# Shaping a minibinder against a bacterial nucleotidyltransferase domain protein

A proline in a loop just beyond a helix was the most distinctive residue of the site on this target, a bacterial nucleotidyltransferase domain protein. Its ring offered a small nonpolar surface amid polar backbone groups and acidic side chains.

Target sequence: MSRTALELTTEEWRAYRPIQKPSEPQAEERFGQAWEIACRAARLLRERFGATRVVIFGSLAHRTRFHPWSDIDLAAWGIPAAQFYRAVAAVTGLTPDFEVSLVDPEGCRPAVQESIEREGVDL

Starting minibinder of 89 residues: MSPSERMIELIAKREGVSPEELEIMRENMKKFEDPEAIELAAKLILALYEAGDEAKLDGAIDLFYAALLSGNPKRIYRAIKFVVKVANQ

This is the structural model for those sequences.
Amino acid sequence: MSRTALELTTEEWRAYRPIQKPSEPQAEERFGQAWEIACRAARLLRERFGATRVVIFGSLAHRTRFHPWSDIDLAAWGIPAAQFYRAVAAVTGLTPDFEVSLVDPEGCRPAVQESIEREGVDL
Amino acid sequence: MSPSERMIELIAKREGVSPEELEIMRENMKKFEDPEAIELAAKLILALYEAGDEAKLDGAIDLFYAALLSGNPKRIYRAIKFVVKVANQ
């Protein structure tokens, strides 16, 4: 049931209006799983695609903004342009359980660049 | 030949797909709940091919091949979303 102009699940809504007890087992377990997937993605990007730096940003970078349906947002430097979309495909295909995205920090919108720089967590 | 069949042949040619894998991919494509979404994605992949956009095409084919072979609807839907996204850039 939608509560705003955007349709949100109950879990998404609670994540944007922090639950008084954010340590609920399901949410905490999902947060840990998301971080594990992000680390696997970073290894893949380095080993297969030559990434020199990989950063988590977005909701996963801030525990208070995380909710069970949060995406995993990554940025990576050093991937050759010819290989970048293959790298995106590889991390997108890592798991059906989370939506993983990859951004080129040198070719994305200024707002995204600022988000990466300001709140990014190096992996 | 339909866009979906043309896409399957393109994937098979570029990935070196075995006849068994080809049949699995066709069956999983037929089972997918939204045939119009697959058709759209196929048209966009073919458009990337015609345009010679090798980087985007490589990514699209890698993801769509793996998704169709798996038969997992979530993976197929994400492959469709990827194709739509890169084709609109």
């Amino acid at each position: 049931m939608s509560r705003t102009a955007l349709e949100l699940t109950t879990e998404e809504w609670r994540a944007y209006r922090p639950i008084q007890k954010p340590s609920e087992p399901q949410a905490e377990e999902r947060f840990g799983q998301a971080w594990e997937i992000a680390c696997r993605a970073a290894r893949l990007l380095r080993e297969r695609f030559g990434a020199t730096r990989v950063v988590i940003f977005g909701s996963l970078a801030h525990r208070t903004r995380f909710h069970p349906w949060s995406d995993i947002d990554l940025a990576a430097w050093g991937i050759p342009a010819a290989q970048f979309y293959r790298a995106v495909a590889a991390v997108t295909g890592l798991t059906p359980d989370f939506e993983v995205s990859l951004v080129d920090p040198e070719g994305c919108r200024p707002a995204v660049q600022e988000s990466i720089e300001r709140e990014g967590v190096d992996l | 030949m339909s866009p979906s069949e043309r896409m399957i042949e393109l994937i098979a040619k570029r990935e070196g797909v075995s006849p068994e894998e080809l049949e699995i991919m066709r069956e999983n494509m037929k089972k997918f709940e939204d045939p119009e979404a697959i058709e759209l994605a196929a048209k966009l992949i073919l458009a990337l091919y015609e345009a010679g956009d090798e980087a985007k095409l490589d990514g699209a084919i890698d993801l769509f091949y793996a998704a169709l072979l798996s038969g997992n609807p979530k993976r197929i839907y994400r492959a469709i979303k990827f194709v739509v996204k890169v084709a609109n850039q």

All structures and outcomes were computed rather than measured, with each effect judged by comparing predicted interfaces.

The binder began with helices 4 and 5 facing the target. On helix 4, Lys56 lay against target Tyr85, Asp58 and Asp62 met target Arg86, the latter through a salt bridge, and Leu63 covered target Ala89 and Thr92. On helix 5, Arg75 and Arg78 hydrogen-bonded to the backbone around target Pro96, Lys81 paired with target Glu99, Phe82 touched target Val88, and Val86 and Gln89 met target Tyr85. Each design was made from, and compared with, the best one so far, called the baseline.

## 1. Leucine in place of Lys56, valine in place of Leu63

This pair of binder mutations scored far below the baseline. Lys56 had rested on target Tyr85 and Leu63 on target Ala89 and Thr92, but the new design could not be placed reliably. Both replacements shortened a contacting side chain, so either may have left a gap.

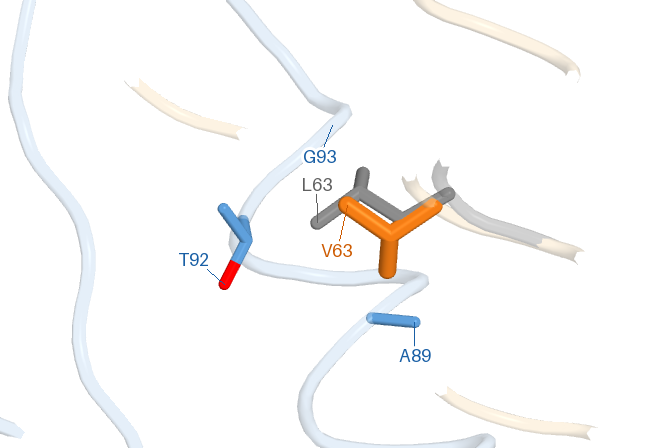
Valine (orange) in place of binder Leu63 (gray), overlaid on the earlier pose, with target Ala89, Thr92 and Gly93 in blue. The close-ups each come from a single predicted structure, whose polar contacts are dashed; the text counts only contacts that most of the models share.

## 2. Threonine in place of Val83

Predicted binding was weaker with threonine at binder position 83. The valine, on helix 5, had made no consistent target contact, and the variant's placement was uncertain. The contacts did not explain the loss, although a hydroxyl replacing a methyl group might have disturbed the binder's own packing.

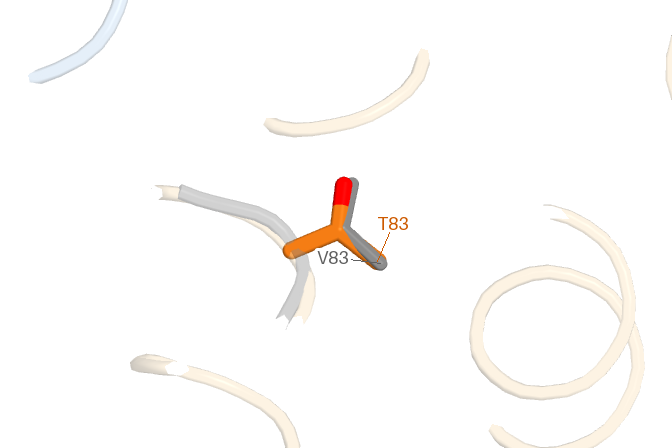
Threonine in place of binder Val83, overlaid on the earlier pose, with no target residue near enough to draw.

## 3. Methionine in place of Gly59

With methionine here on binder helix 4, the modelled interface deteriorated sharply. Gly59 had only grazed target Tyr85, Arg86 and Ala89, and no dependable arrangement emerged after the mutation. Having no side chain, glycine probably let the helices approach more closely than methionine could allow.

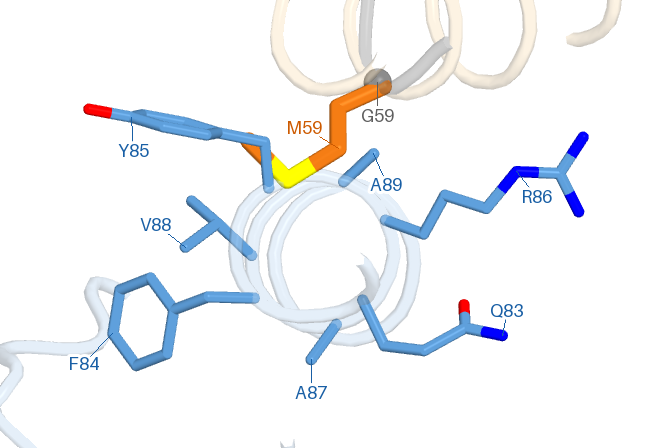
Methionine in place of binder Gly59, overlaid on the earlier pose beside target Tyr85, Arg86 and Ala89.

## 4. Tryptophan in place of Phe82

Enlarging this aromatic residue on binder helix 5 made predicted binding much weaker. Phe82 had sat against target Val88, whereas the tryptophan design found no convincing position. The fused rings were perhaps too bulky for a space that accommodated phenylalanine.

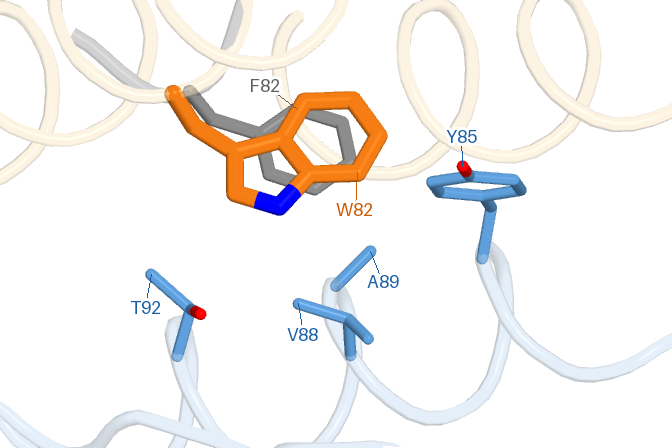
Tryptophan in place of binder Phe82, overlaid on the earlier pose near target Tyr85, Val88, Ala89 and Thr92.

## 5. Asparagine in place of Asp58, aspartate in place of Arg75

The design carrying both mutations scored far below the baseline. Binder Asp58 had touched target Arg86, while binder Arg75 had hydrogen-bonded to the backbone of target Gly93 and leaned on Pro96. The new complex was too uncertain to interpret. Aspartate lacks arginine's reach and cannot donate the same hydrogen bond, a plausible cause, though the mutations were not separated.

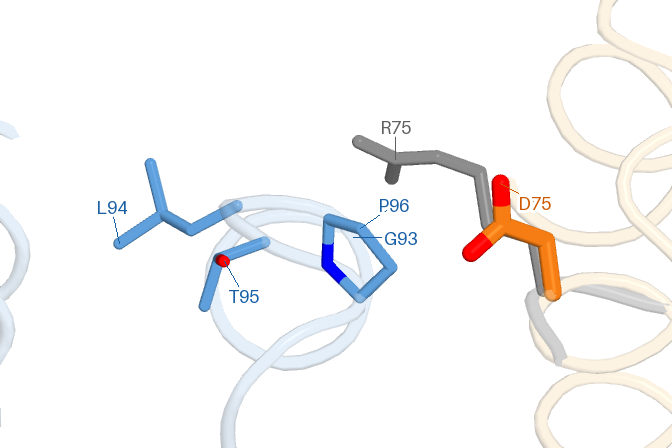
Aspartate in place of binder Arg75, overlaid on the earlier pose beside target Gly93 through Pro96.

## 6. Leucine in place of Asp58

Leucine at binder position 58 left predicted binding essentially unchanged, and the starting design remained the baseline. Like the aspartate, it lay against target Arg86. A negative charge therefore seemed dispensable here, possibly because binder Asp62 already supplied a partner for that arginine.

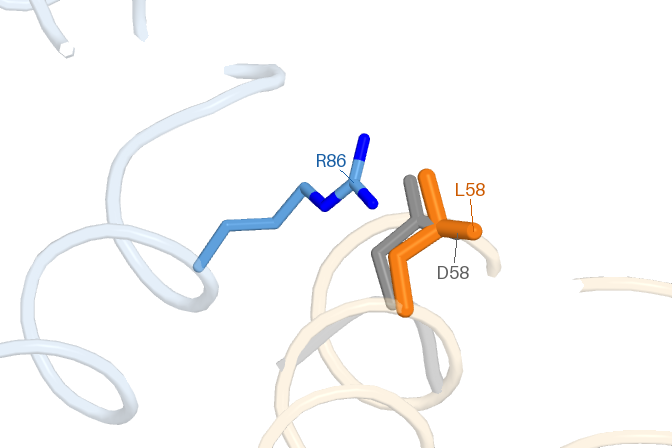
Leucine in place of binder Asp58 beside target Arg86, with the old binder overlaid on the new pose.

## 7. Phenylalanine in place of Arg78

The modelled interface improved greatly with this mutation on binder helix 5, and the design became the baseline. Arg78 had touched target Pro96 and hydrogen-bonded to the backbone of Thr95, Pro96 and Phe98. Phenylalanine gave up those bonds and settled against target Pro96, Phe98 and Glu99.

Aromatic rings often pair well with proline, and burying one carries little of the cost of stripping water from a charged group. This part of the loop apparently rewarded nonpolar contact more than arginine's hydrogen bonds.

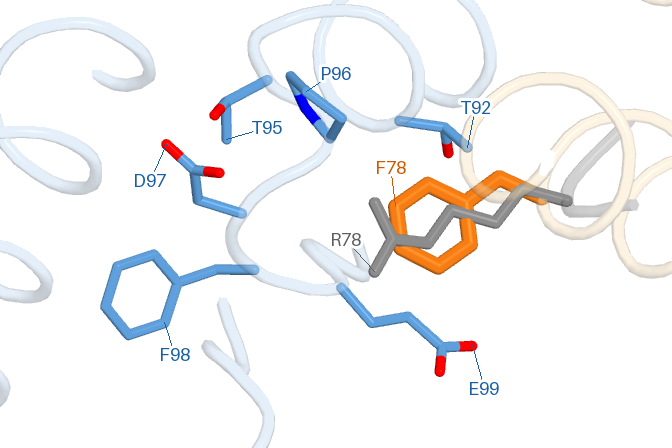
Phenylalanine in place of binder Arg78, with target Thr92 and Thr95 through Glu99.

## 8. Lysine in place of Ala55

A lysine at this position on binder helix 4 scored level with the baseline and was not kept. Ala55 had brushed target Ala82 and Tyr85, and the longer lysine made fuller contact with Ala82. That added contact brought no evident benefit.

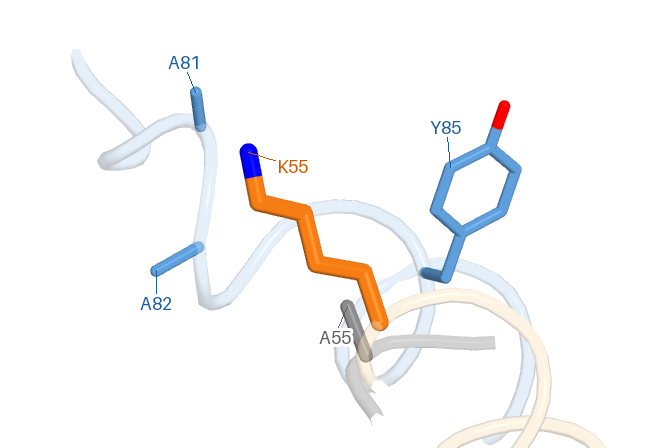
Lysine in place of binder Ala55, near target Ala81, Ala82 and Tyr85.

## 9. Leucine in place of both Asp58 and Val86

Together these leucines made no appreciable difference to predicted binding, so the baseline stood. Binder Asp58 had formed a salt bridge with target Arg86 in this baseline, and Leu58 kept the contact without the charge pairing. Binder Leu86 met target Tyr85 as valine had, and the binder shifted. The result again suggested that position 58 did not require an acid.

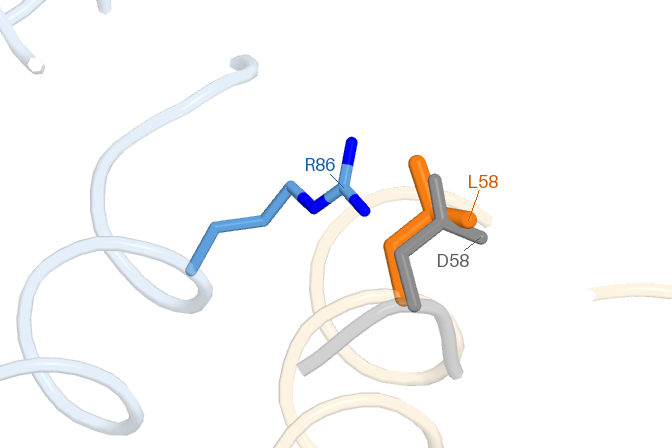
Leucine in place of binder Asp58, next to target Arg86.

## 10. Asparagine in place of Lys81

This mutation on binder helix 5 scored below the baseline. The salt bridge from Lys81 to target Glu99 gave way to a hydrogen bond, and the binder moved. A short, neutral amide was probably a poorer partner for the carboxylate than a long, positively charged side chain.

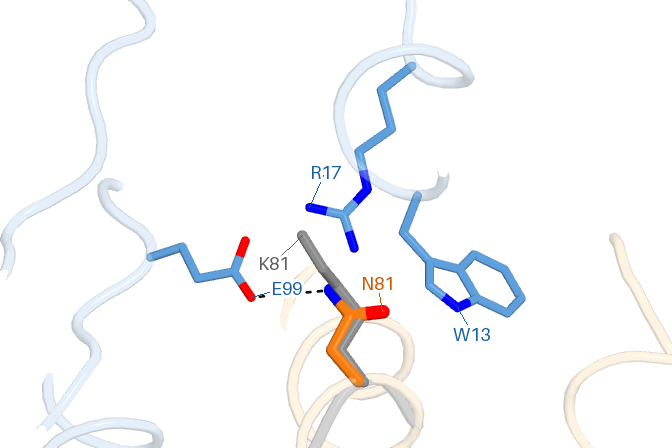
Asparagine in place of binder Lys81 near target Trp13, Arg17 and Glu99, with the old binder overlaid on the new pose.

## 11. Glutamate in place of Ala47, arginine in place of Phe78

Predicted binding became much weaker with this pair. Binder position 47, on helix 3, had no lasting target contact before or after. Arg78 regained its hydrogen bonds to the backbone of target Thr95, Pro96 and Phe98 and touched Pro96 and Glu99. Since design 7 had isolated the opposite exchange, losing the ring was the likely cause, although Glu47 may have contributed.

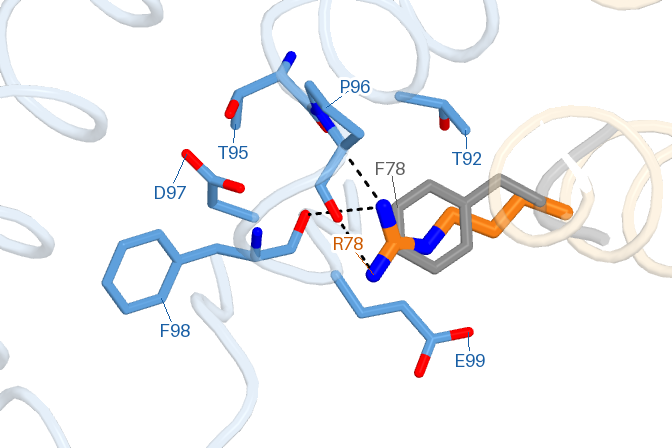
Arginine in place of binder Phe78, with target Thr92 and Thr95 through Glu99.

## 12. Serine in place of Arg75

With serine at binder position 75, the modelled interface deteriorated. Arg75 had hydrogen-bonded to the backbone of target Gly93 and stretched along Thr95 and Pro96. Serine scarcely reached Pro96, and the binder changed position. Backbone carbonyls at the end of a helix often welcome a positive hydrogen-bond donor, which may explain why arginine suited this spot.

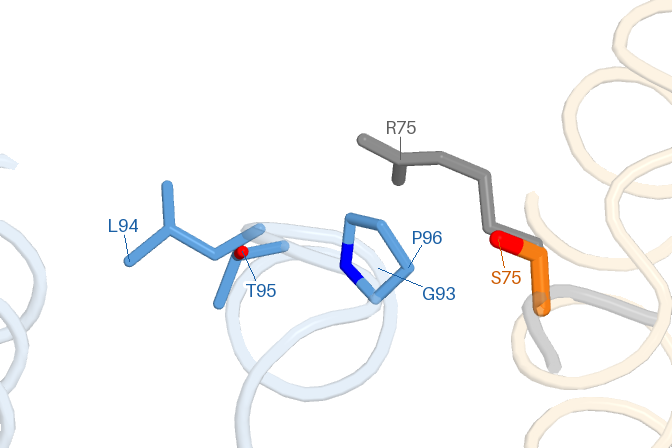
Serine in place of binder Arg75, beside target Gly93, Leu94, Thr95 and Pro96.

## 13. Proline in place of Ala55, arginine in place of Lys74

This design scored above the baseline, and both mutations were carried forward. Binder Lys74 had rested on target Pro96; in the shifted complex, arginine kept that contact and added a hydrogen bond to the proline's backbone. Binder Pro55 only skimmed target Ala82 and Tyr85, as alanine had. The gain could have come from the new bond, from proline stiffening the binder's backbone, or from both.

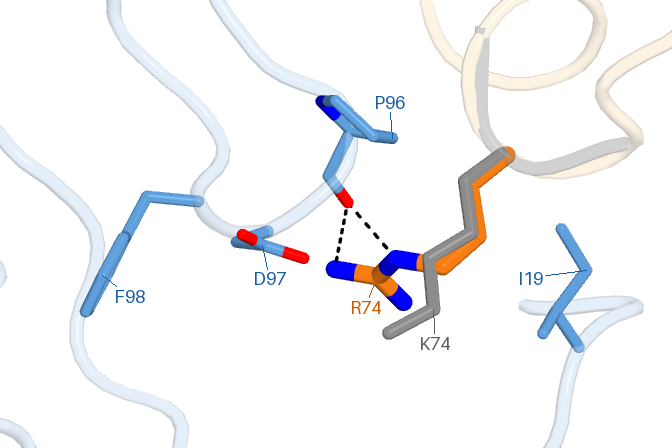
Arginine in place of binder Lys74 near target Ile19, Pro96, Asp97 and Phe98, with the old binder overlaid on the new pose.

## 14. Alanine in place of Leu44, arginine in place of Lys81

Predicted binding held steady with these mutations, and neither was retained. Binder position 44, on helix 3, made no regular target contact in either form. Arg81 preserved the salt bridge to target Glu99 and hydrogen-bonded to the backbone of target Tyr16, but also approached the positive charge of target Arg17. As the binder moved, its Arg74 gained a hydrogen bond to the backbone of target Asp97, while its Phe82 lost contact with target Ala89. The gains and losses may have cancelled.

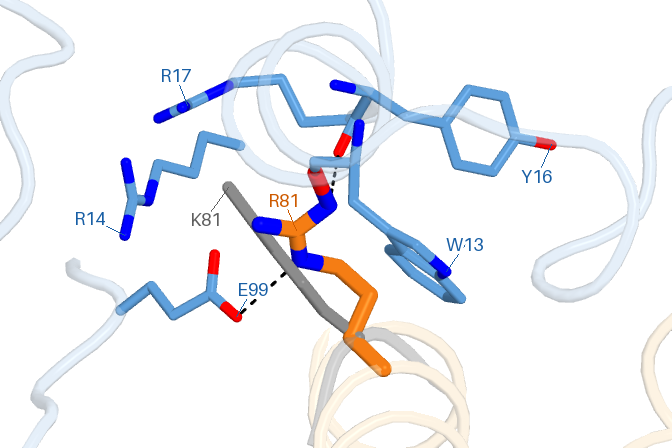
Arginine in place of binder Lys81, with target Tyr16, Arg17 and Glu99 among its neighbours.

## 15. Proline in place of Ala66, isoleucine in place of Val86

The modelled interface improved with this pair, making it the new baseline. Binder position 66, on helix 4, lacked persistent target contact as either residue, and binder Ile86 lay against target Tyr85 as valine had. Isoleucine's extra carbon may have fitted the tyrosine ring better, or proline, which tends to bend helices, may have prompted the accompanying shift in pose. The contacts did not distinguish these possibilities.

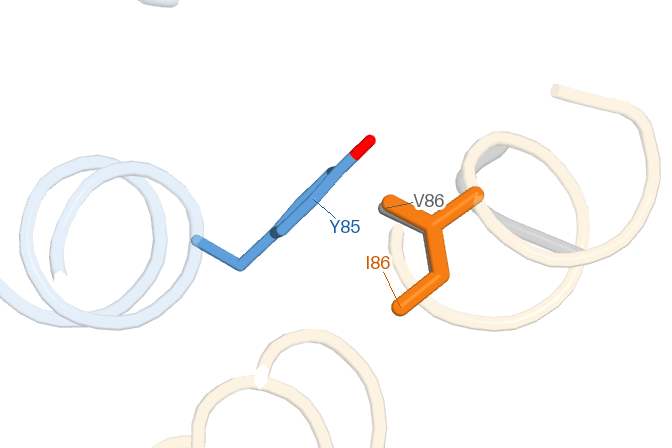
Isoleucine in place of binder Val86, beside target Tyr85.

## 16. Glutamate in place of Asp58, glutamine in place of Leu63

These mutations on binder helix 4 scored far below the baseline. Glu58 still touched target Arg86, but Gln63 kept only the contact with target Thr92, losing Ala89. The binder shifted, and its Arg75 came away from target Thr95. Because position 58 had tolerated leucine, a polar amide on the largely nonpolar patch beneath position 63 seemed the likelier cause, though it was not tested alone.

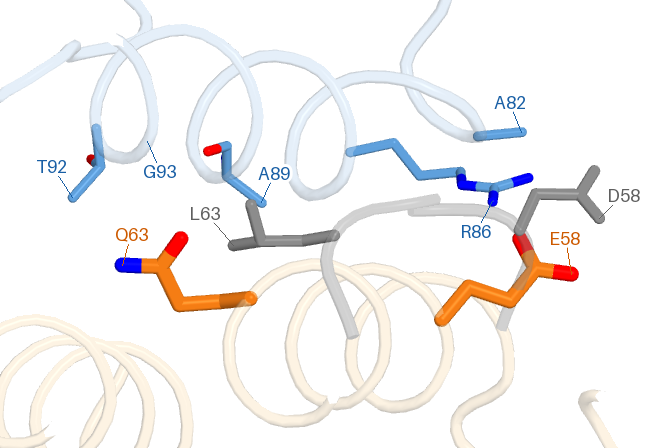
Glutamine in place of binder Leu63 and glutamate in place of binder Asp58, near target Arg86, Ala89 and Thr92.

## 17. Arginine in place of Glu15, alanine in place of Val17

The design with this pair scored about the same as the baseline and was set aside. Binder Glu15, on helix 1, had made no stable target contact, whereas arginine came near the like-charged target Arg86. Binder loop position 17 engaged the target steadily in neither form. The pose changed and binder Lys81 lost its close packing against target Glu99, with no apparent net cost.

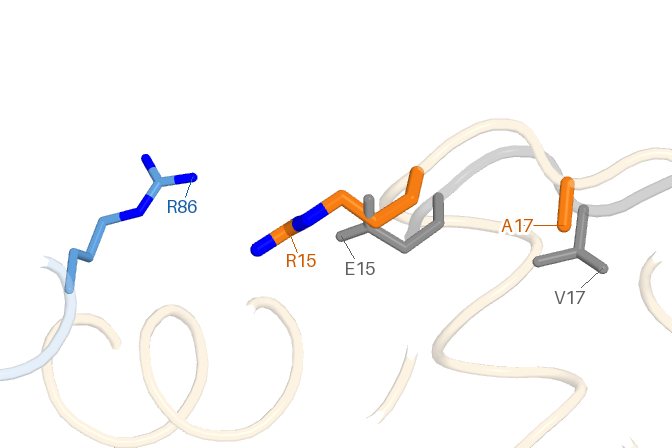
Arginine in place of binder Glu15 and alanine in place of binder Val17, with target Arg86.

## 18. Methionine in place of Pro55, asparagine in place of Gly59

The modelled interface deteriorated severely with these mutations on binder helix 4. Pro55 had lightly touched target Ala82 and Tyr85, and Gly59 had just reached target Tyr85, Arg86 and Ala89. Afterwards, no trustworthy placement was found. Crowding at position 59 would agree with design 3, although removing the proline may also have mattered.

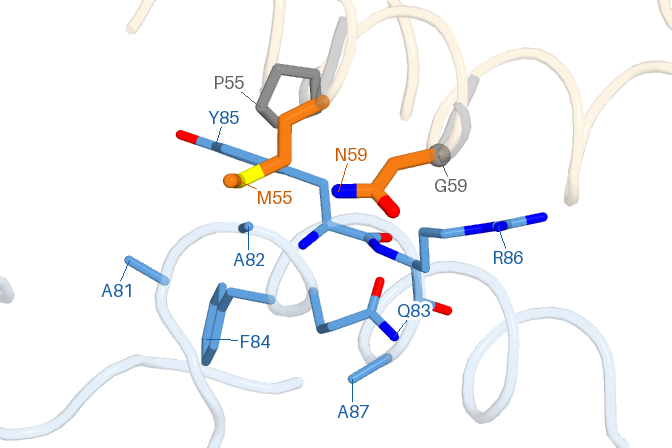
Asparagine in place of binder Gly59 and methionine in place of binder Pro55, overlaid on the earlier pose along target Ala81 through Ala87.

## 19. Lysine in place of Ser2, arginine in place of Glu15

These mutations left predicted binding much as it was, and the baseline was kept. Neither serine nor lysine at binder loop position 2 made sustained target contact. Binder Arg15 again approached target Arg86, where glutamate had made no steady contact, suggesting that any repulsion there was mild or offset.

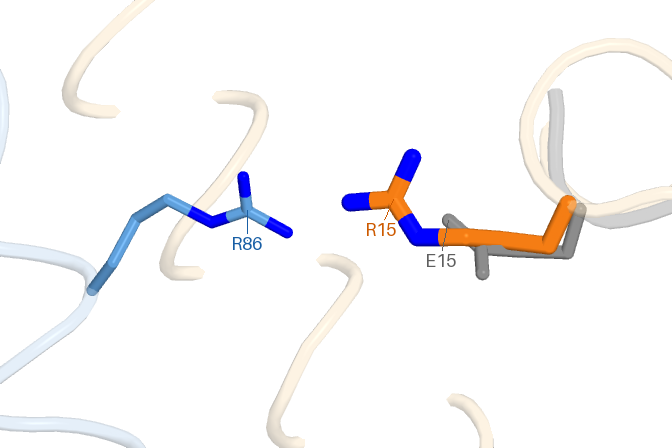
Arginine in place of binder Glu15 near target Arg86, with the old binder overlaid on the new pose.

## The resulting binder and the target's preferences

Design 15 was the best overall, scoring far above the start with a confidently predicted interface. It carried proline in place of both Ala55 and Ala66, arginine in place of Lys74, phenylalanine in place of Arg78, and isoleucine in place of Val86.

Final sequence: MSPSERMIELIAKREGVSPEELEIMRENMKKFEDPEAIELAAKLILALYEAGDEPKLDGAIDLFYPALLSGNPRRIYFAIKFVVKIANQ

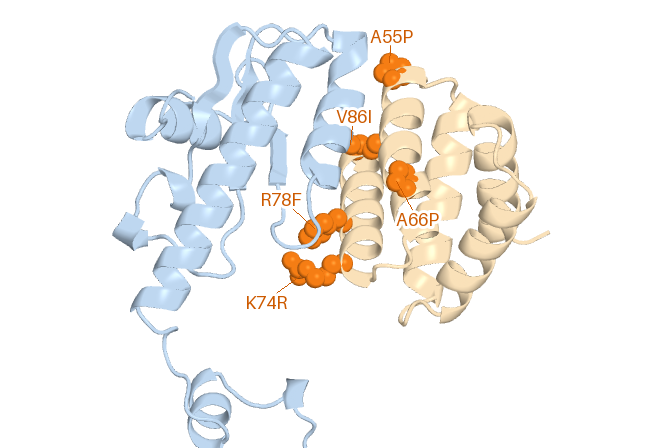
The whole final complex, with the target in pale blue, the binder in pale orange and the side chains that differ from the start as orange spheres.

At the target's loop, the predictions favored an aromatic ring at binder position 78 against Pro96, Phe98 and Glu99, the clearest gain from a single mutation. Around it they favored long, positive side chains: Arg75 reaching the backbone of target Gly93 and Lys81 pairing with target Glu99. Binder Arg74, bonded to the backbone of target Pro96, was supported only in combination with Pro55.

Along the target's helix, they favored a close, mostly nonpolar fit, with glycine at binder position 59, Leu63 on target Ala89 and Thr92, and Phe82 on target Val88 and Ala89. A branched nonpolar residue at binder position 86 suited target Tyr85, with isoleucine's advantage seen only alongside Pro66. Binder Lys56 on target Tyr85 and the salt bridge from Asp62 to target Arg86 persisted, but neither was tested alone, while position 58 accepted either aspartate or leucine.

The predictions argued against bulk at binder position 59, tryptophan at 82, arginine at 78, short polar residues at 75 or 81, threonine at 83 and, less certainly, a smaller or more polar side chain at 63.